# A nanobody on HDDC2, change by change

The target is the human enzyme 5'-deoxynucleotidase HDDC2, and the binder is a nanobody.

Target sequence: MASVSSATFSGHGARSLLQFLRLVGQLKRVPRTGWVYRNVQRPESVSDHMYRMAVMAMVIKDDRLNKDRCVRLALVHDMAECIVGDIAPADNIPKEEKHRREEEAMKQITQLLPEDLRKELYELWEEYETQSSAEAKFVKQLDQCEMILQASEYEDLEHKPGRLQDFYDSTAGKFNHPEIVQLVSELEAERSTNIAAAASEPHS

Starting nanobody: EVQLVESGGGLVQAGESLRLSCAASGSTSFISIMGWYRQPPGKQREGVAAINIGDNTVYAESVKGRFAISKANAKNTVYLQMNSLRPEDTAVYYCKVYKDRDQYWGQGTQVTVSS

Backbone model:
């Protein structure tokens, strides 16, 4: 028997929704681990990253993709991190164990919602995790593009051009969507100019 | 504001162990990452180990297999178990926590490993 509790967000339903919102709100306090390991002074939160990915999904044109789906994928894909934290490649957690922890977390988070929303959010997470749709593959490229955009902003803020080159290197060969390729090309051109300008500064 | 106090440093012989502690006090809500850094004599401060809210850990390559980081959330305390110490582990060890959007450092504790 499917439980439909959308009409019952009052009382106990509202309590569960509030608990859900508090859990997801923890994403505002989970820093992106890659920046922490590189001693970025004020690293962004996971939610900051997800927000800009969602904005990018709204404004980067591709009429062949479901834009609303891409936005929702961006907003859901890292929700598990409110429980498990941002597991970076440097953490040396096996891929299967990372997946298991995140799946358990997603079940814990979504069980606070009515069944239809529970299924919807879990399926969005799973779609991203398995890269099973064109939308999920597009959003993965947004994830990587947002990361290098953020890296350039940290370099500018800290006045250390090129300091975060390893993040750029990690995206080599991973962009193939034409609009994202154009955006990354413009970002890299601007960054190269900043690096070149810093290399030519007078001593004193 | 959060205040961090490291303890557990000292002088030991190579091959021995030490356990460092760092207690956080003050406004300690929303601590998301706790970690250890060290500054060897005449060198720059370098990362040693970190642990996040999900108990995921990371280690510098030079200490993997010898050091273990852990935490006690109820005490807002992070620990560094340092086994099989070597003279090159000699340094001032600093605790660092990440709270909300800010980073906070302890004053440091000296670890000296004699050969």
């Amino acid at each position: 028997m499917a439980s439909v509790s959308s009409a019952t967000f009052s009382g106990h339903g509202a309590r569960s929704l509030l608990q859900f919102l508090r859990l997801v709100g923890q994403l505002k306090r989970v820093p992106r681990t890659g920046w922490v390991y590189r001693n970025v002074q004020r690293p962004e939160s996971v939610s900051d990253h997800m927000y800009r990915m969602a904005v990018m999904a709204m404004v980067i044109k591709d009429d062949r993709l479901n834009k609303d789906r891409c936005v929702r994928l961006a907003l859901v894909h890292d929700m598990a991190e409110c429980i498990v934290g941002d597991i970076a490649p440097a953490d040396n957690i096996p891929k299967e164990e990372k997946h298991r922890r995140e799946e358990e977390a997603m079940k814990q988070i979504t069980q606070l919602l009515p069944e239809d929303l529970r299924k919807e959010l879990y399926e969005l997470w799973e779609e991203y995790e398995t890269q099973s749709s064109a939308e999920a593959k597009f959003v993965k490229q947004l994830d990587q593009c947002e990361m290098i955009l953020q890296a350039s902003e940290y370099e500018d803020l800290e006045h250390k051009p090129g300091r975060l080159q390893d993040f750029y290197d990690s995206t080599a060969g991973k962009f193939n969507h034409p609009e994202i390729v154009q955006l990354v090309s413009e970002l890299e051109a601007e960054r190269s100019t900043n690096i070149a300008a810093a290399a030519s500064e007078p001593h004193s | 504001e959060v205040q961090l106090v490291e303890s557990g440093g000292g002088l030991v012989q190579a091959g021995e162990s030490l356990r460092l502690s760092c207690a956080a006090s003050g406004s300690t809500s929303f601590i998301s990452i706790m970690g250890w850094y060290r500054q060897p004599p005449g060198k720059q401060r370098e990362g040693v180990a970190a642990i996040n809210i999900g108990d995921n850990t990371v280690y510098a390559e030079s200490v993997k297999g010898r050091f273990a980081i852990s935490k006690a959330n109820a005490k807002n305390t992070v620990y560094l178990q340092m086994n099989s110490l070597r003279p090159e582990d000699t340094a001032v060890y600093y605790c660092k926590v990440y709270k909300d959007r800010d980073q906070y450092w302890g004053q440091g504790t000296q670890v000296t490993v004699s050969s």

Every structure and every verdict on binding below comes from computation, not from a laboratory measurement. Residues are numbered sequentially along each chain as shown. Each variant is built on the template, meaning the best design so far, and compared with it; at first, that is the starting nanobody.

## The first loop, by the target's Arg29 and Pro31

Could you give a verdict on isoleucine 33 to leucine: a predicted help, a hindrance, or neither for binding the target?

Result: Neither, really; predicted binding is about the same, and the template stays as it was. Position 33 sits in the binder's first loop (CDR1), where isoleucine packs against the target's Pro31 and Val36. Leucine packs against the same two residues. The likely reason for the tie is that both side chains are greasy and similar in size. Nearby, the binder's Asn52 gains a hydrogen bond to the backbone of the target's Asp86, while Val58 loses its contact with the target's Ala90.

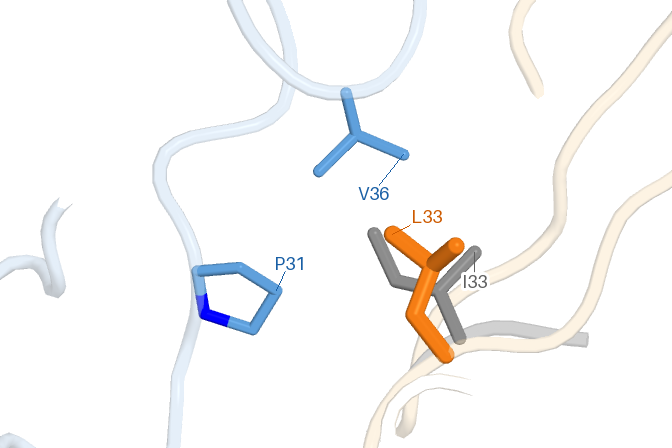
Isoleucine 33 to leucine beside the target's Pro31 and Val36, with the old side chain in gray, the new one in orange and the target's residues in blue. Each close-up shows one of several predicted models, with close polar atoms joined by dashes; the text counts only contacts that most of the models share.

Pick the right word for the predicted binding of a variant with phenylalanine 30 to glycine, aspartate 55 to glycine and arginine 101 to glutamine: stronger or weaker?

Result: Weaker, by prediction, so none of the three changes is kept. In the template, Phe30 in the first loop packs on the target's Arg29. Asp55 in the second loop (CDR2) and Arg101 in the third (CDR3) make no steady contact. The variant's interface is not placed reliably, so its new contacts cannot be read. Glycine has no side chain to replace the phenylalanine ring, which may contribute, but the three changes are not separated.

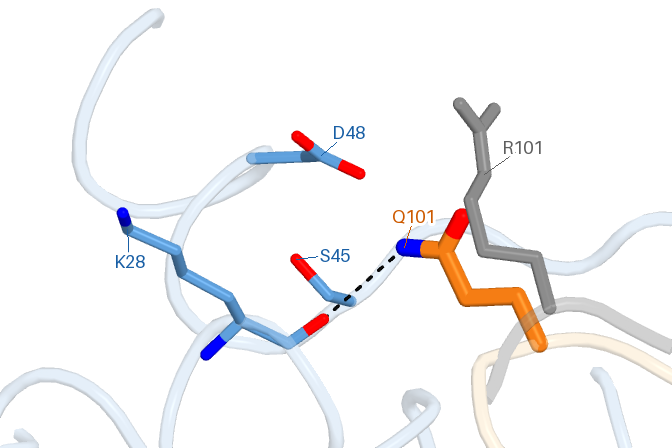
Arginine 101 to glutamine, shown with the target's Lys28, Ser45 and Asp48.

Is predicted binding impaired by phenylalanine 30 to leucine, isoleucine 53 to leucine and aspartate 102 to glutamate together?

Result: Yes, impaired, and the template is unchanged. Phe30 again starts out on the target's Arg29. Ile53, in the second loop, only grazes the target's Val30, Glu81, Cys82, Ile83 and Gly85. Asp102, in the third loop, forms a salt bridge with the target's Arg42. Glutamate keeps that negative charge but is longer, and leucine keeps phenylalanine's greasiness but not its ring. Either difference could matter. With no dependable placement for the variant, the contacts cannot say which does.

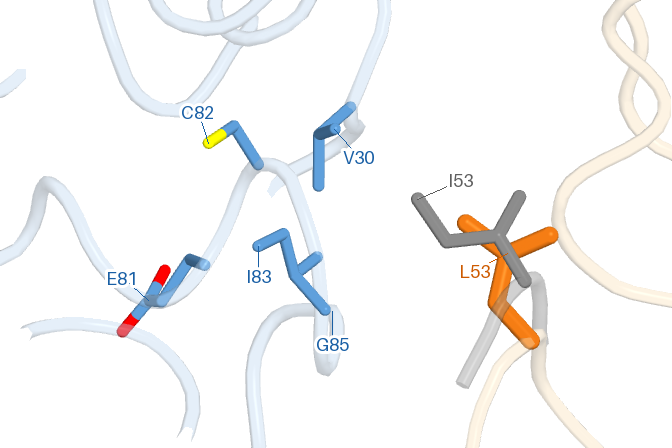
Isoleucine 53 to leucine, shown with the target's Val30, Glu81, Cys82, Ile83 and Gly85.

Do serine 32 to tyrosine and arginine 101 to glutamate make this a weaker binder of the target, as modelled?

Result: Yes, weaker, and the template carries on without them. Ser32 is a small first-loop residue resting on the target's Pro31, while Arg101 still has no steady partner. Tyrosine is far bulkier than serine, and glutamate reverses arginine's charge. A poor fit for the larger side chain is one possible reason, but the model gives no trustworthy view of either new residue, so the cause stays open.

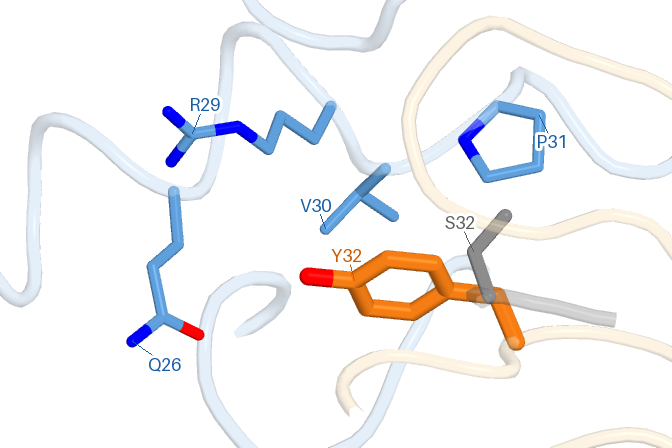
Serine 32 to tyrosine, shown with the target's Gln26, Arg29, Val30 and Pro31.

## The second and third loops, around the target's helix

Rank the variant with threonine 57 to isoleucine and aspartate 100 to tyrosine against the running best: which is predicted to bind the target more strongly?

Result: The template is predicted to bind more strongly, so it remains in place. Thr57 in the second loop lies lightly against the target's Asp91, and Asp100 in the third loop lies lightly against the target's Arg29. Tyrosine removes a negative charge near that positive arginine, a plausible cost. The isoleucine change was made at the same time, however, and neither new side chain has a settled position in the model.

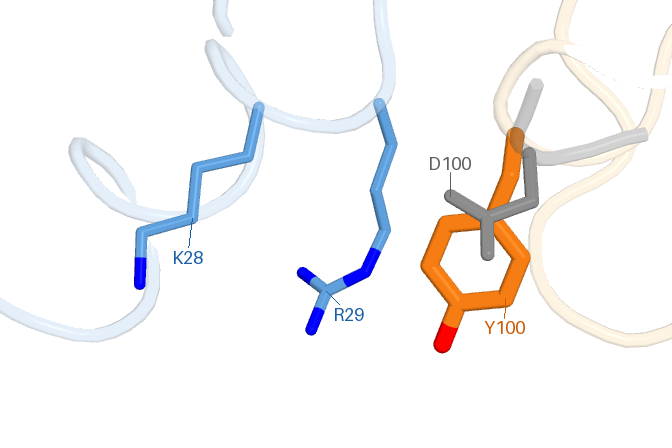
Aspartate 100 to tyrosine, shown with the target's Lys28 and Arg29.

Do phenylalanine 30 to threonine, isoleucine 33 to tyrosine and valine 58 to phenylalanine leave predicted binding intact?

Result: No, they impair it, and all three are dropped. The template has Phe30 on the target's Arg29, Ile33 on Pro31 and Val36, and Val58, in the second loop, on Tyr37 and Ala90. The variant swaps two compact greasy residues for larger aromatic ones and a large one for small, polar threonine. A mismatch in size may be to blame. Without a reliable arrangement of the new side chains, no single change can be held responsible.

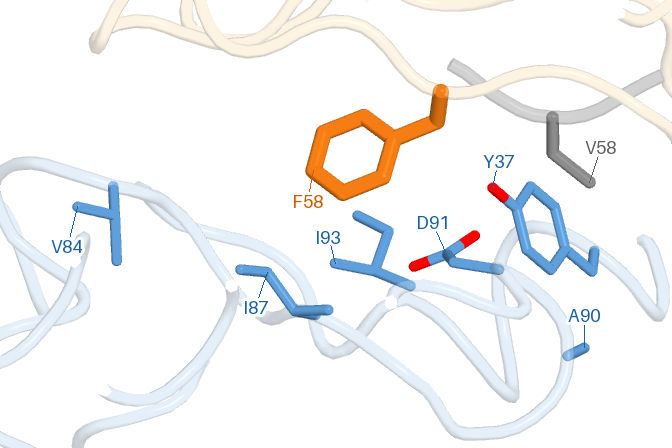
Valine 58 to phenylalanine, shown with the target's Tyr37, Val84, Ile87, Ala90, Asp91 and Ile93.

Could you give a verdict on tyrosine 98 to proline with arginine 101 to serine: a predicted help, a hindrance, or neither?

Result: A hindrance, by prediction; the template does not change. Tyr98, in the third loop, packs on the target's Pro31 and Pro43. Arg101 has no steady contact to lose. Proline is rigid and may not suit the shape of the loop here, though that is only an inference. The model does not settle on how this variant sits, and the two changes come as a pair.

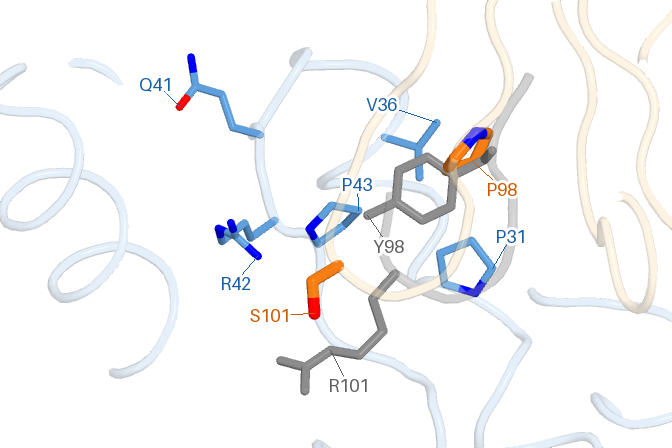
Tyrosine 98 to proline and arginine 101 to serine, shown with the target's Pro31, Val36, Gln41, Arg42 and Pro43.

## Position 50, facing the target's Val36 and Tyr37

Pick the right word for the predicted binding of the alanine 50 to leucine variant: stronger or weaker?

Result: Stronger, and by a large predicted margin. Leucine 50 becomes part of the template. Position 50 is in the second loop, where alanine packs only on the target's Tyr37. Leucine reaches both Tyr37 and Val36, and the extra greasy surface probably drives the gain. Elsewhere, Thr57 gains a hydrogen bond to the target's Asn92, and Trp105 packs on Asn39. Asn52 also bonds to the backbone of Asp86, and Val58 lets go of Ala90. Those last two shifts appeared with leucine 33 as well, without any predicted improvement, so they are unlikely to be the explanation.

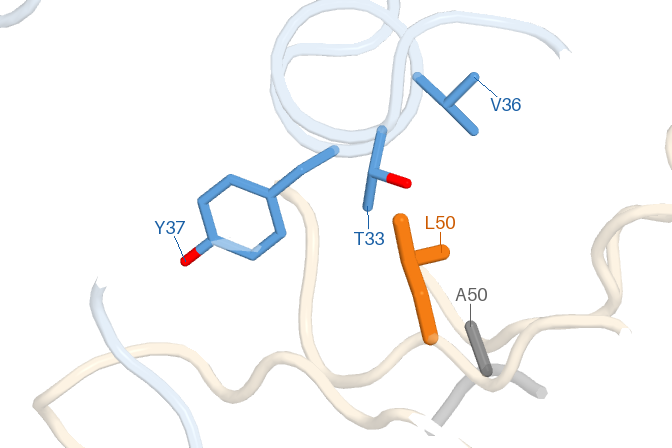
Alanine 50 to leucine, shown with the target's Thr33, Val36 and Tyr37.

Is predicted binding impaired by phenylalanine 30 to tyrosine and tyrosine 98 to arginine?

Result: Yes, severely impaired, and the leucine 50 template stands. In that template, Tyr98 packs on the target's Val36 and Pro43 and hydrogen-bonds to the backbone of Val40. Phe30 stays against Arg29. Arginine puts a positive charge where tyrosine met a largely greasy patch, which may be unfavorable. Tyrosine 30 keeps an aromatic ring, so ring loss cannot account for the result. The variant's placement is too uncertain to divide the blame.

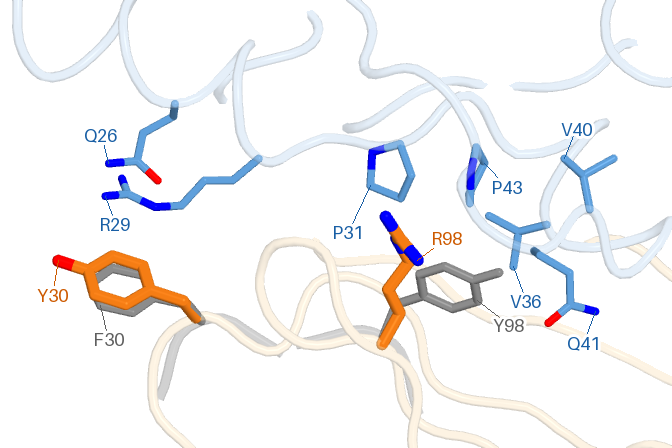
Tyrosine 98 to arginine and phenylalanine 30 to tyrosine, shown with the target's Gln26, Arg29, Pro31, Val36, Val40, Gln41 and Pro43.

## From the target's Val84 across to Asp48

Do glycine 54 to serine, tyrosine 59 to glycine and tyrosine 98 to valine make this a weaker binder, as predicted?

Result: No, a stronger one, and all three changes join the template. Gly54, in the second loop, uses its backbone to hydrogen-bond with the target's Arg101. Serine keeps that bond, and its side chain adds hydrogen bonds to the backbone of Ile83 and Val84 while packing on Val84. Residue 59 only skims the target before and after. Valine 98 gives up Val40 and Pro43 but packs on Pro31 and Val36.

Other residues shift too. Lys96 gains a hydrogen bond to the backbone of Val36, and the binder's Arg101 now packs on the target's Arg29 and Ser45, while Asn56 loses its bond to the backbone of Val84. Serine's added polar contacts are a plausible source of the gain, but the three changes are not tested apart.

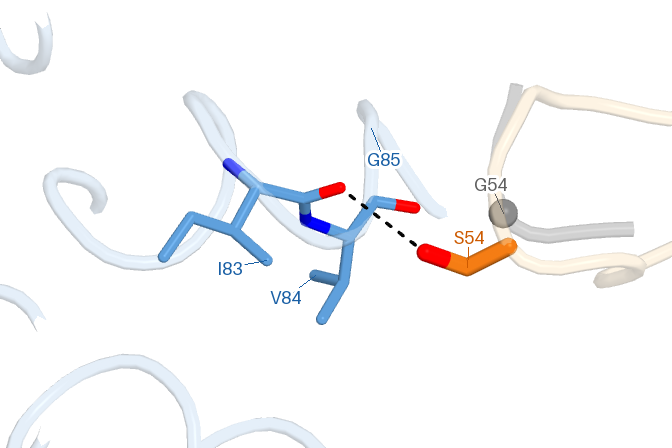
Glycine 54 to serine, shown with the target's Ile83, Val84 and Gly85.

Rank the variant with valine 58 to phenylalanine, aspartate 100 to threonine and arginine 101 to tryptophan against the running best: which is predicted to bind more strongly?

Result: The template, by a large predicted margin, so the three changes are left out. In the template, Asp100 forms a salt bridge with the target's Arg29, and the binder's Arg101 forms one with Asp48. Threonine 100 touches nothing steadily, and tryptophan 101 keeps only Arg29. Phenylalanine 58 actually gains contacts, adding Thr33 and Pro89 to Tyr37 and Ala88. Losing two charge pairings probably outweighs that extra packing, though the variant does not isolate either one.

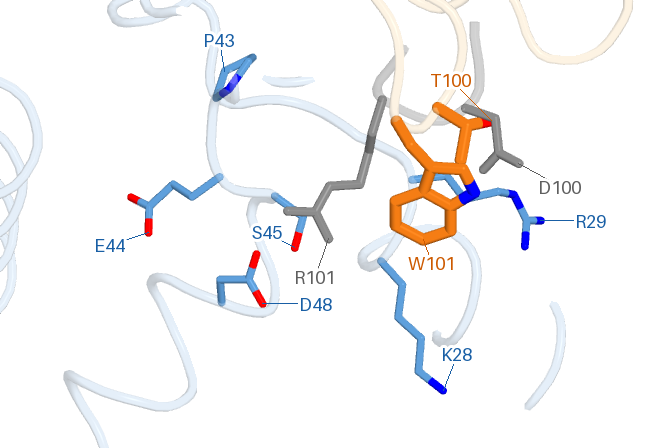
Arginine 101 to tryptophan and aspartate 100 to threonine, shown with the target's Lys28, Arg29, Pro43, Glu44, Ser45 and Asp48.

## Position 50 and its neighbors

Does leucine 50 to tryptophan leave predicted binding intact?

Result: No, it impairs binding greatly, and leucine stays. Leu50 packs on the target's Val36 and Tyr37; tryptophan holds only Tyr37. Several neighbors lose contacts as well: the backbones of Ser54 and Ala60 no longer hydrogen-bond to the target's Arg101 and Tyr37, and the binder's Arg101 comes off Arg29. Val58 gains Asp91 in return. As this is a single change, the predicted loss belongs to it, and tryptophan's bulk is the likely reason.

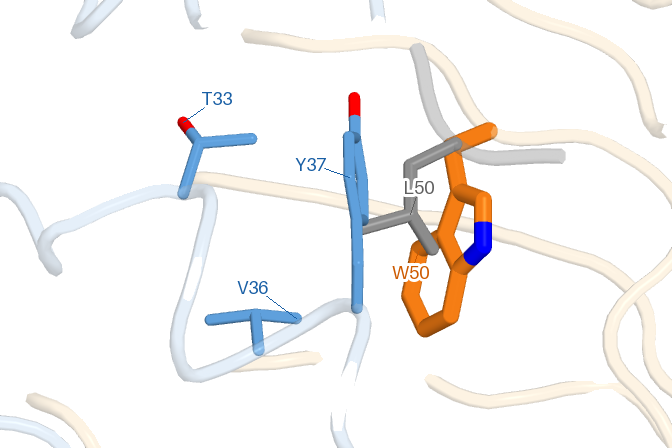
Leucine 50 to tryptophan, shown with the target's Thr33, Val36 and Tyr37.

Could you give a verdict on serine 32 to threonine, leucine 50 to tryptophan and serine 54 to lysine: a predicted help, a hindrance, or neither?

Result: A hindrance, and a large one by prediction; the template is untouched. Tryptophan 50 is already very harmful alone, so it may account for much of this. Ser32 now only brushes the target's Arg29 and Pro31. Ser54 has more to lose: its bonds to the backbone of Ile83 and Val84, its packing on Val84, and its backbone bond to Arg101. Lysine is longer and charged, but its own effect cannot be judged here, nor can threonine's.

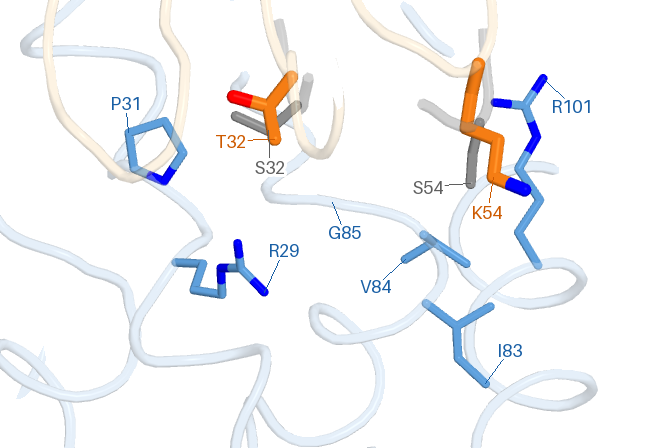
Serine 54 to lysine and serine 32 to threonine, shown with the target's Arg29, Pro31, Ile83, Val84, Gly85 and Arg101.

## The third loop, between the target's Arg29 and Pro43

Pick the right word for the predicted binding of the variant with serine 32 to methionine and glutamine 103 to alanine: stronger or weaker?

Result: Weaker, and by a wide predicted margin, so neither change is carried forward. Gln103, in the third loop, hydrogen-bonds to the backbone of the target's Val40 and Gln41 and packs on Pro43. Alanine makes no steady contact. Methionine 32, by contrast, packs on Arg29, Val30 and Pro31, where serine barely reaches. The lost polar side chain is therefore the more likely culprit, although the pair is not split.

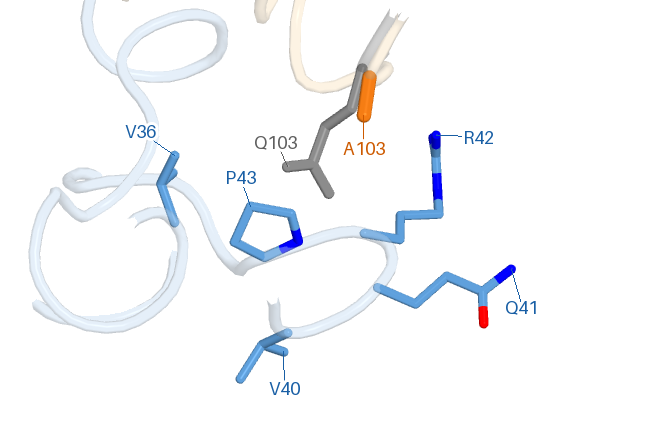
Glutamine 103 to alanine, shown with the target's Val36, Val40, Gln41, Arg42 and Pro43.

Is predicted binding impaired by arginine 101 to lysine?

Result: Yes, impaired, and arginine 101 is retained. Lysine keeps the salt bridge with the target's Asp48 and the packing on Ser45, but loses arginine's contact with the target's Arg29. The binder's Ile33 also drops its contact with Thr33. Positive charge alone does not seem to be enough; arginine's larger, flatter end group probably helps it cover more of the surface.

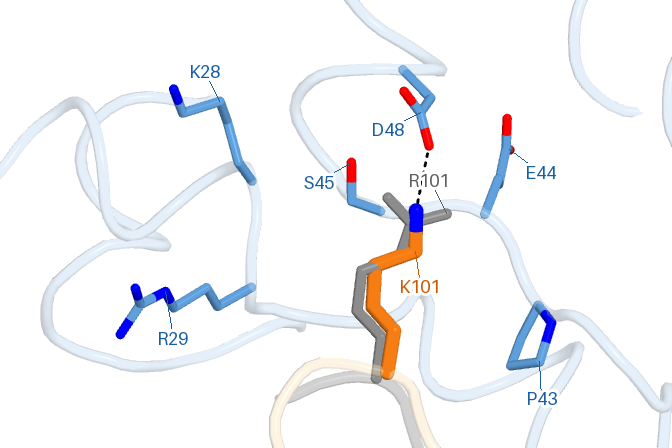
Arginine 101 to lysine, shown with the target's Lys28, Arg29, Pro43, Glu44, Ser45 and Asp48.

## The second loop, from the target's Tyr37 to Ile93

Does glycine 59 to valine make this a weaker binder of the target, as computed?

Result: No, predicted binding is essentially unchanged, and the template keeps glycine. Gly59 lies at the edge of the interface, lightly touching the target's Tyr37 and Asp91. Valine touches only Tyr37, just as lightly. The neighboring Ala60 loses its backbone hydrogen bond to Tyr37, without a clear predicted penalty. A side chain with so little contact probably has little influence.

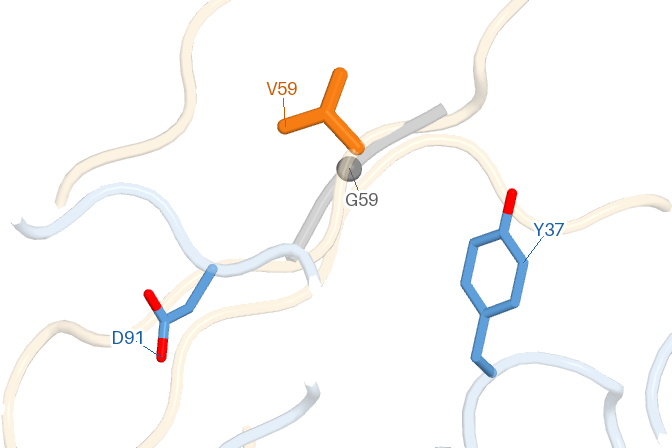
Glycine 59 to valine, shown with the target's Tyr37 and Asp91.

Rank the variant with leucine 50 to proline, asparagine 52 to tyrosine and lysine 96 to asparagine against the running best: which is predicted to bind more strongly?

Result: The template, again by a large predicted margin, and it goes forward unaltered. Leu50 packs on the target's Val36 and Tyr37. Asn52 hydrogen-bonds to the backbone of Val84, and Lys96 to the backbone of Val36 and to Asn39. All three working residues are replaced at once. Proline cannot offer leucine's flexible greasy chain, which may hurt, but the model shows no clear placement for the new residues, so their shares are unknown.

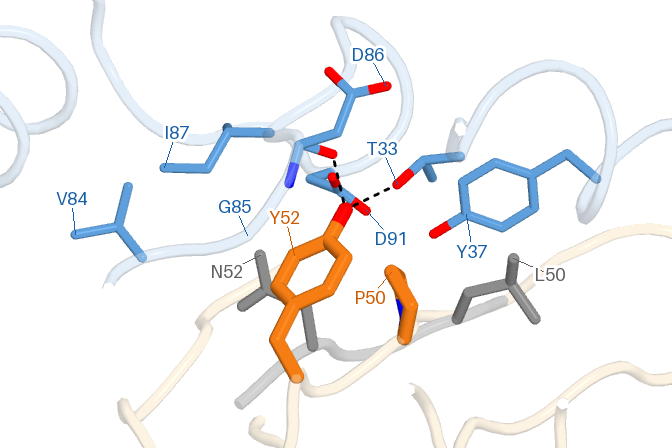
Asparagine 52 to tyrosine and leucine 50 to proline, shown with the target's Thr33, Tyr37, Val84, Gly85, Asp86, Ile87 and Asp91.

Do asparagine 56 to phenylalanine and valine 58 to isoleucine leave predicted binding intact?

Result: Yes, and they improve it; both changes enter the template. Asn56 packs on the target's Ile87 and Ile93 and hydrogen-bonds to Arg101. Phenylalanine keeps both isoleucines and packs on Arg101 instead of hydrogen-bonding to it. Isoleucine 58 holds Tyr37 and gains Thr33, but leaves Ala88. The binder's Ile53 also packs on Val84. More greasy surface at position 56 is a sensible explanation, though the two changes share the credit.

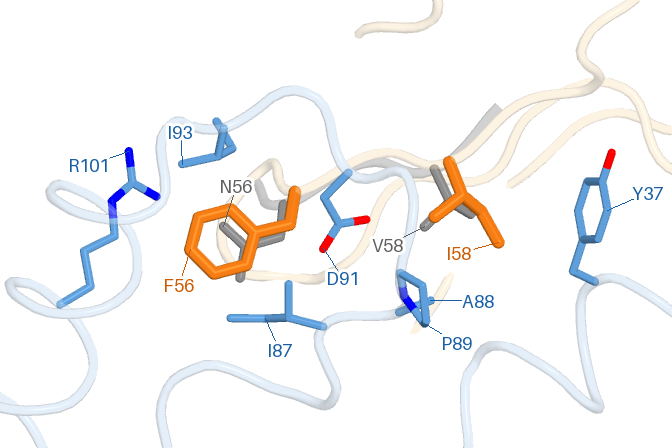
Asparagine 56 to phenylalanine and valine 58 to isoleucine, shown with the target's Tyr37, Ile87, Ala88, Pro89, Asp91, Ile93 and Arg101.

The last template is the best design overall, predicted to bind far more strongly than the starting nanobody. It carries leucine 50, serine 54, phenylalanine 56, isoleucine 58, glycine 59 and valine 98.

Final design: EVQLVESGGGLVQAGESLRLSCAASGSTSFISIMGWYRQPPGKQREGVALINISDFTIGAESVKGRFAISKANAKNTVYLQMNSLRPEDTAVYYCKVVKDRDQYWGQGTQVTVSS

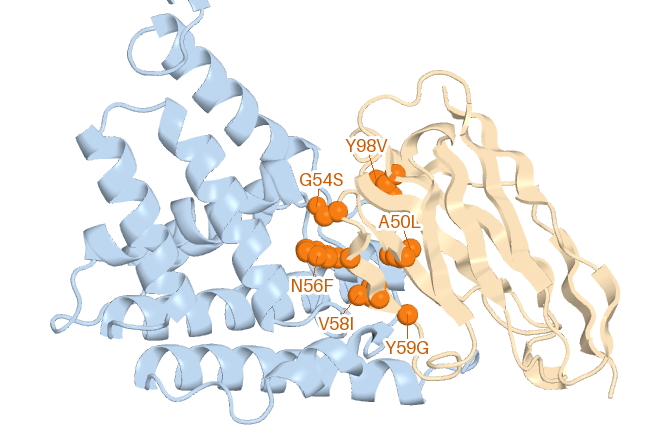
The whole final complex, with the target in pale blue, the binder in pale orange and the side chains that differ from the start as orange spheres.

## What this target wants from a binder

The predictions favor a greasy center with polar and charged contacts around it. The clearest lesson is at position 50: leucine suits the target's Val36 and Tyr37, alanine is too small, and tryptophan is strongly disfavored. Position 33 accepts isoleucine or leucine against Pro31 and Val36.

Nearby, phenylalanine 56 and isoleucine 58 are favored as a pair, against Ile87, Ile93 and Arg101 and against Thr33 and Tyr37. Phenylalanine 58 appears only in weaker combinations. Serine 54 and valine 98 arrive in a favorable trio, so their separate worth is unproven. Position 59 matters little: glycine and valine are predicted to be equivalent.

In the third loop, arginine 101 is favored over lysine, facing the target's Arg29, Ser45 and Asp48. Aspartate 100 opposite Arg29, and glutamine 103 at the backbone of Val40 and Gln41, look worth keeping. So do asparagine 52 and lysine 96, which also bond to the target's backbone. The evidence for these four comes only from combined changes. The same caution applies to phenylalanine 30 on Arg29, whose replacements all fail in company.

What to avoid, then, is excess bulk at position 50, and trading away the polar and charged partners of the target's loops without something to replace them.